Our target is an ArsR/SmtB family transcription factor from Xanthovirga aplysinae.

Target sequence: MDRLEFQAEFCKCLSDQTRIRMFELLLKNKRMQVSAFQEELQIPQSKTSRHLIYMKNIRVMKAEQDGNAVFYFLNPEYLQLAKDIFRAFKKFEQKQLAK

Starting nanobody, numbered sequentially along the chain: DVQLVESGGGLVQAGGSLRLSCAASGFTFSSYNMYWGRQAPGKGREWVSGISSLFDATAYASSVKGRFTISRDNAKNTLYLQMNNLKPEDTALYYCVKPKGPFAGPSSLSDDLAYWGQGTQVTVSS

Every structure and binding effect here is a model's prediction, presumably a reasonable guess, and none is a measurement.

## Round 1

We begin with S52A and T58P, and the predicted outcome is a loss of affinity. In the binder's CDR2, Ser52 rests against target Leu97, while Thr58 only grazes Gln94 and Leu97. The variant cannot be placed reliably, so we can only suspect the missing hydroxyl or proline's restricted backbone. The starting design remains the template for our next changes.

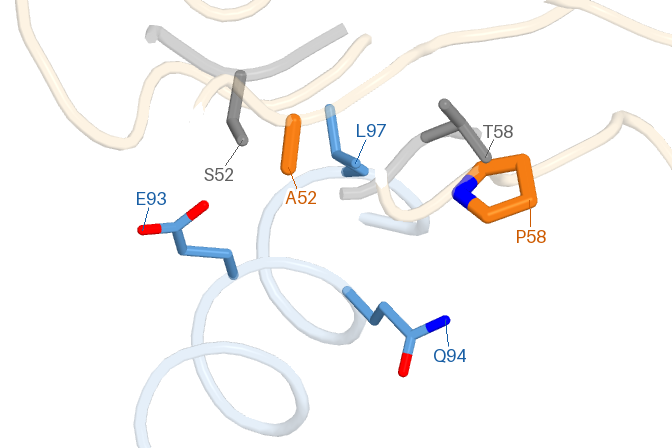
S52A and T58P near target Glu93, Gln94 and Leu97, with old side chains gray, new ones orange and target residues blue. Only one of the repeated predictions is pictured each time, with dashes for its possible hydrogen bonds; the discussion ignores those that don't recur across predictions.

## Round 2

There is reason to expect that L54F with F55V weakens binding. Binder Leu54 lies against target Arg21, and Phe55 nestles among the target's helical residues Ile20, Glu24, Phe86, Phe89, Lys90 and Glu93. No dependable pose emerges. Valine may be too small for that pocket, though Phe54 could also be responsible.

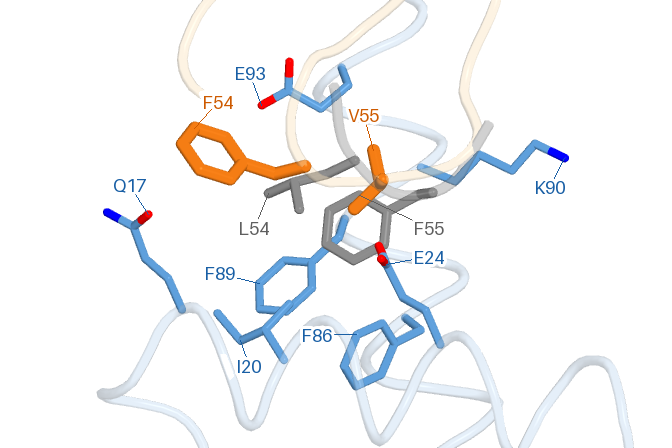
L54F and F55V with target residues including Ile20, Glu24, Phe86 and Phe89.

## Round 3

For F55Y and G105Q, the modelled outcome is improved engagement. Tyr55 occupies the same pocket, although the backbone hydrogen bond to target Glu24 drops out. In CDR3, Gly105 skimmed target Gln96, and Gln105 now skims Lys99. Binder Ser52 gains a hydrogen bond to target Glu93, and Leu54 trades Arg21 for Glu93, suggesting that CDR2 settles differently. Both changes enter the template.

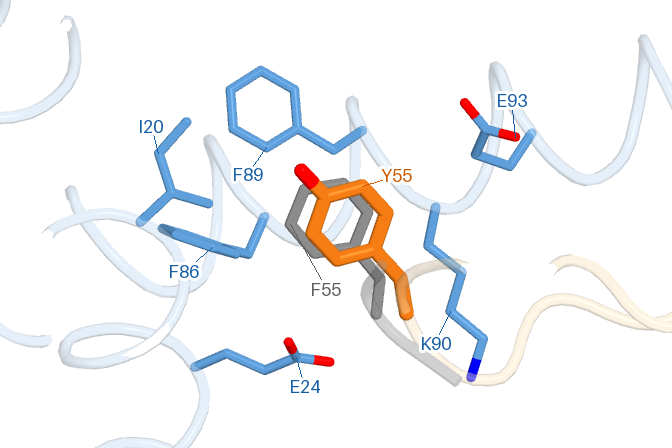
F55Y among target Ile20, Glu24, Phe86, Phe89, Lys90 and Glu93.

## Round 4

Introduce A59V and S107Y, and you get a steep decline in predicted binding. Binder Ala59 sits against target Leu97 and Ala98, and Ser107 brushes Lys99. Both replacements add bulk, so crowding is plausible, but there is no trustworthy complex to check. We keep the template.

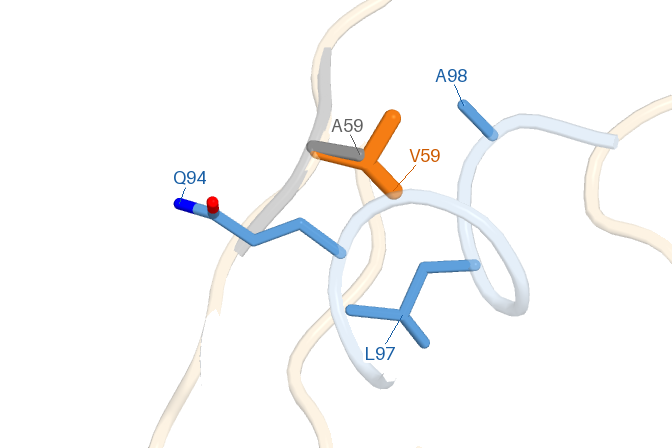
A59V, laid onto the earlier pose, beside target Gln94, Leu97 and Ala98.

## Round 5

Against the template, the I51L and Y55K variant is predicted to bind far worse. Binder Ile51 has only marginal contact with target Leu97, whereas Tyr55 fills the pocket. The model cannot settle on a pose, perhaps because charged, flexible lysine is a poor substitute for a ring beside target Phe86 and Phe89.

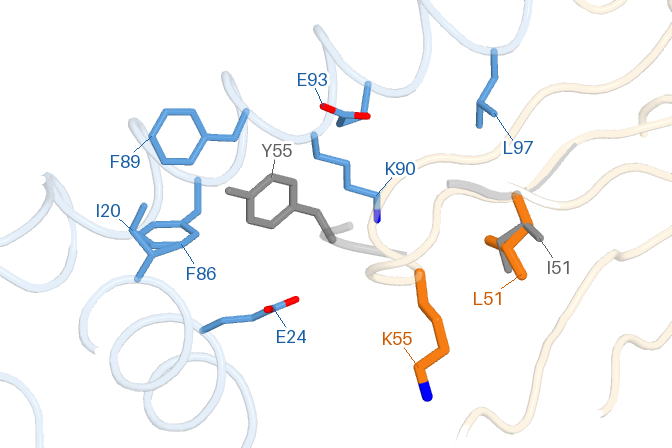
I51L and Y55K, laid onto the earlier pose, with target Ile20, Phe86, Phe89 and Leu97.

## Round 6

With Y35F and Y55Q, predicted affinity falls sharply below the template's. Tyr35, in CDR1, leans on target Leu97 and loses its hydroxyl, while position 55 again loses its ring. Placement is unreliable here too. Polar glutamine probably suits the pocket poorly, but we cannot separate the two effects.

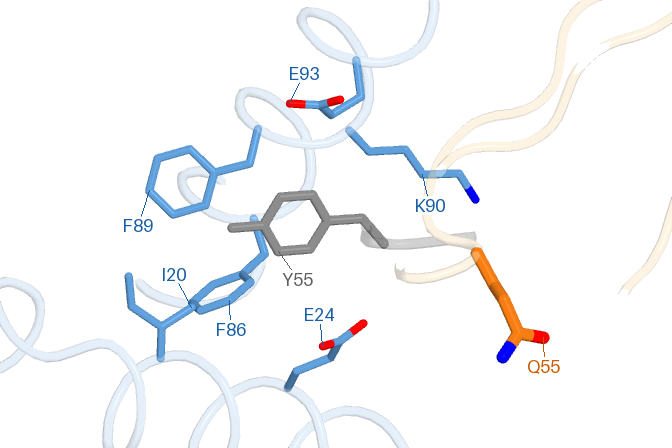
Y55Q, laid onto the earlier pose, among target Ile20, Glu24, Phe86 and Phe89.

## Round 7

Next come D56E and A57G. The prediction is a large loss of affinity. Binder Asp56 lightly touches target Lys28 and Lys90, and Ala57 lies against Glu93 and Gln94. The variant has no convincing pose. Glutamate keeps the charge but lengthens the side chain, while glycine removes a contacting methyl and may loosen the loop.

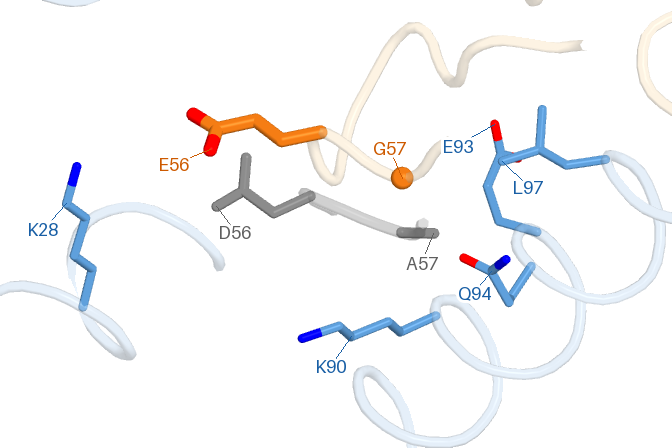
D56E and A57G near target Lys28, Lys90, Glu93 and Gln94.

## Round 8

We can expect P102R with P106A to make binding much stronger. Position 102 of CDR3 has no consistent target contact before or after. Pro106 rested on target Leu97 and Lys99, whereas Ala106 meets Ala98 and forms a backbone-to-backbone hydrogen bond with Leu97. Alanine has the amide hydrogen that proline lacks, a likely explanation, although Arg102 may help indirectly.

Binder Tyr35 also gains a hydrogen bond to the Leu97 backbone. Ser52 closes against target Glu93 and Gln105 against Gln96, while Tyr55 lets go of Glu93. We carry both changes forward.

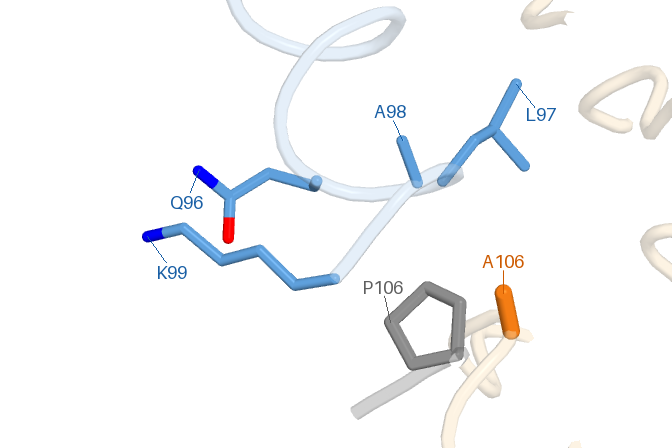
P106A beside target Gln96, Leu97, Ala98 and Lys99.

## Round 9

The computed result of G50I and Q105N is poorer engagement. Ile50 presses on target Leu97, which Gly50 only grazed. The shorter Asn105 touches Leu97 and Lys99 but gives up glutamine's hydrogen bond to target Gln96. Binder Asn33 loses Leu97, Tyr35 loses its hydrogen bond, and framework Trp47 loses Ala98. The new contacts seem to come at the expense of better ones, and the template stands.

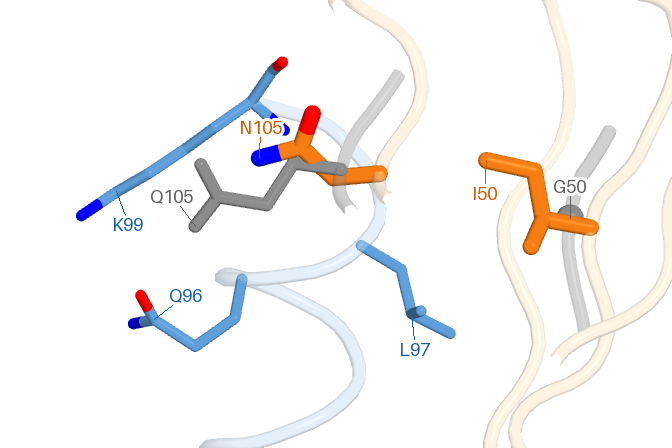
G50I and Q105N near target Gln96, Leu97 and Lys99.

## Round 10

Put in A57I and A59P, and modelled binding drops steeply. Binder Ala57 fits against target Glu93 and Gln94, and Ala59 against Leu97 and Ala98. With no credible pose, I can only suggest that isoleucine crowds the helix or proline distorts the binder's backbone.

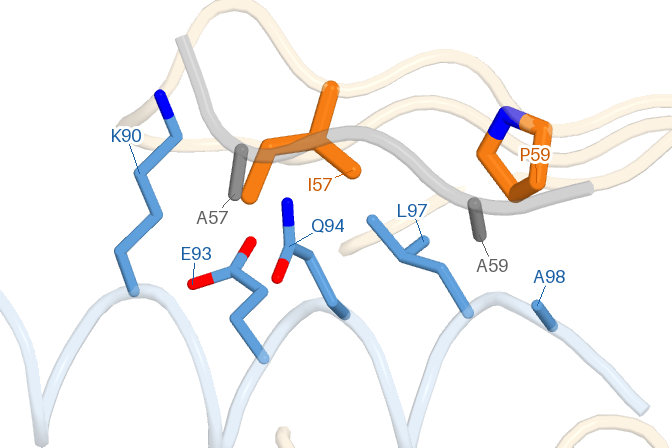
A57I and A59P along target Glu93, Gln94, Leu97 and Ala98.

## Round 11

The G50R and A106P variant is judged a far worse binder than the template in the prediction. Arginine puts bulk and charge beside target Leu97, and proline removes the amide hydrogen available for bonding to that residue's backbone. The complex becomes uncertain. Earlier templates docked with Pro106, so Arg50 probably contributes.

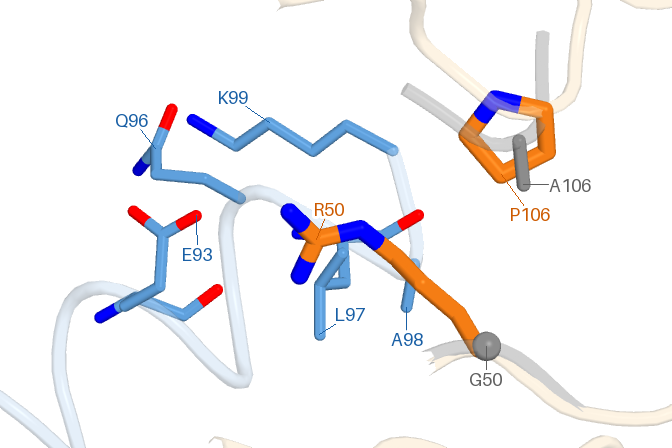
G50R and A106P, laid onto the earlier pose, near target Gln96, Leu97 and Ala98.

## Round 12

With N33A and S52T, expected affinity is greatly diminished. Ala33 hardly reaches target Leu97, which Asn33 rested against. Thr52 keeps Leu97 but loses serine's hydrogen bond and close fit with target Glu93, so a hydroxyl alone seems insufficient. Binder Tyr55 regains Glu93, while Gln105 loses its snug contact with Gln96. Neither change stays.

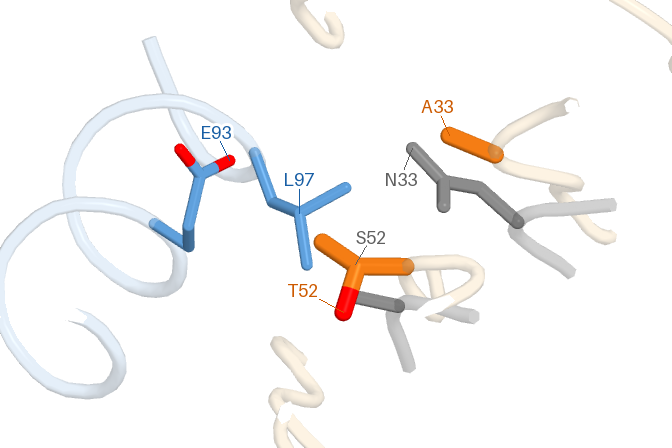
N33A and S52T beside target Glu93 and Leu97.

## Round 13

For Y35L and D56Y, the forecast is a large loss of affinity. Leu35 loses both tyrosine's contact with target Leu97 and its hydrogen bond. Neutral Tyr56 cannot keep aspartate's salt bridge to target Lys28, and merely brushes Lys90. Binder Ser52 and Leu54 also release Glu93, though Tyr55 picks it up. Two polar anchors go together, and either could matter.

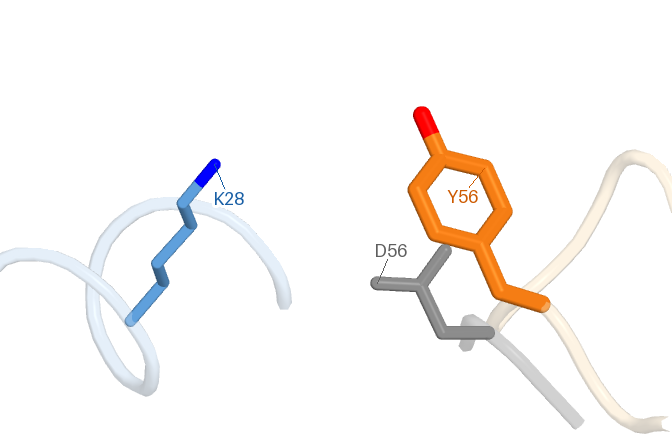
D56Y near target Lys28.

## Round 14

There are grounds to expect stronger binding from S30K and I51F. In CDR1, Ser30 had no lasting target contact in this template. Long, positive Lys30 forms a salt bridge with target Glu40 and a hydrogen bond to its backbone. Phe51, like isoleucine, only skims Leu97, and Tyr55 recovers Glu93. The lysine is the likelier contributor, though it is not tested alone. Both changes join the template.

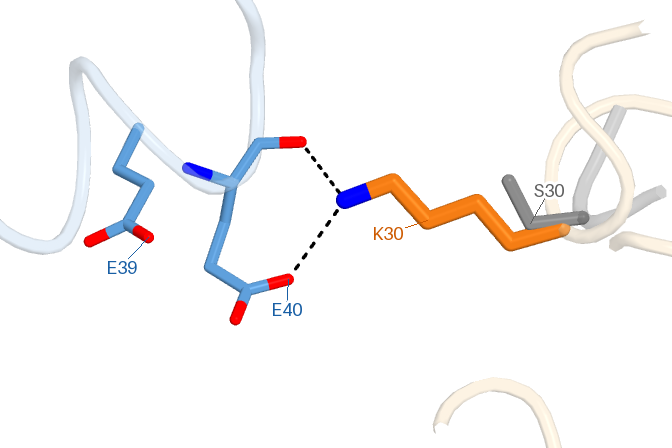
S30K beside target Glu39 and Glu40.

## Round 15

For Y55F with A106Y, the predicted effect on engagement is a loss. Phe55 retains most of the pocket, and the backbone hydrogen bond to target Glu24 that the template has regained, but loses Glu93. Tyr106 gives up alanine's hold on Leu97 and Ala98. Binder Asn33 loses Leu97, Tyr35 its hydrogen bond, and Ser107 its backbone pairing with Lys99. That pattern points toward excess bulk at 106.

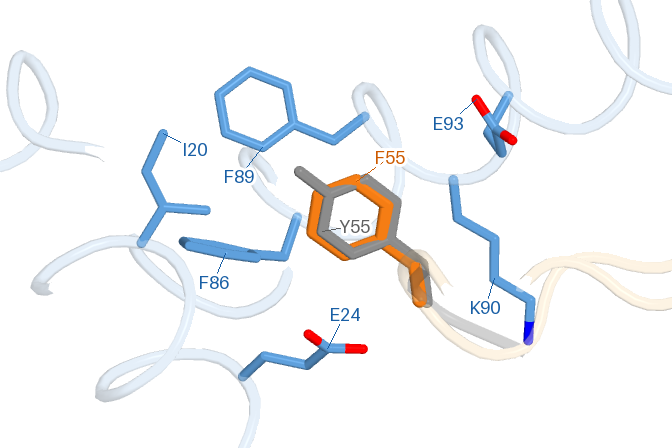
Y55F among target Ile20, Glu24, Phe86, Phe89, Lys90 and Glu93.

## Round 16

Bring in S52I and Y55H, and predicted binding declines sharply. Isoleucine cannot make Ser52's hydrogen bond to target Glu93, and histidine offers the pocket a smaller, more polar ring. Without a reliable pose, both explanations remain guesses.

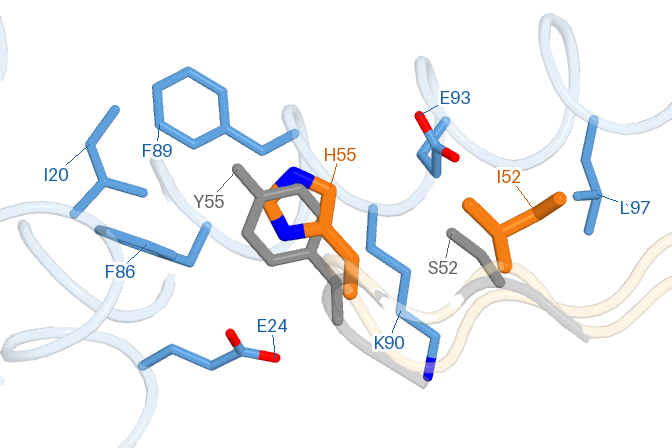
S52I and Y55H, laid onto the earlier pose, with target Phe86, Phe89, Glu93 and Leu97.

## What this target wants

The best design is the template from round 14, carrying S30K, I51F, F55Y, P102R, G105Q and P106A. It is predicted to bind far better than the start, with a confidently modelled interface.

Final sequence: DVQLVESGGGLVQAGGSLRLSCAASGFTFKSYNMYWGRQAPGKGREWVSGFSSLYDATAYASSVKGRFTISRDNAKNTLYLQMNNLKPEDTALYYCVKPKGRFAQASSLSDDLAYWGQGTQVTVSS

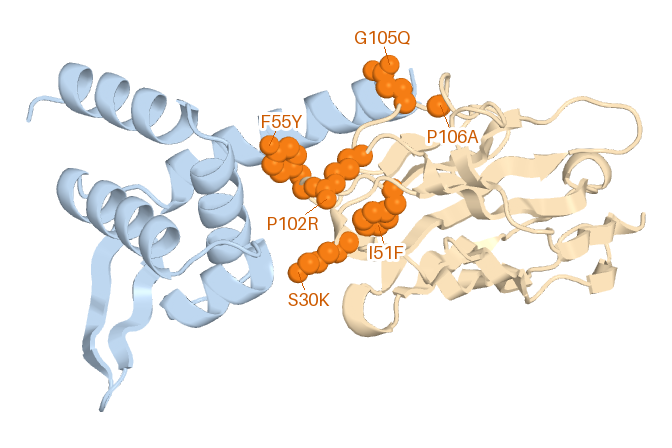
The final complex, with the target pale blue, the binder pale orange and side chains that differ from the start as orange spheres.

Remember that every change came paired, so these preferences are inferences. The predictions favor tyrosine at binder position 55, with phenylalanine also fitting the pocket around target Ile20, Phe86 and Phe89. Variants with valine, lysine, glutamine or histidine there all lose their pose.

Around target Glu93 through Ala98, they favor small binder residues: Gly50, Ser52 with its hydrogen bond, and alanines at 57, 59 and 106. Binder Asn33 cradles Leu97, Tyr35 and Ala106 bond to its backbone, and Gln105 reaches Gln96. Complementary charges complete the interface, with binder Lys30 facing target Glu40 and Asp56 facing Lys28.

The predictions argue against adding bulk at those small positions, placing proline at 58, 59 or 106, or removing the polar anchors.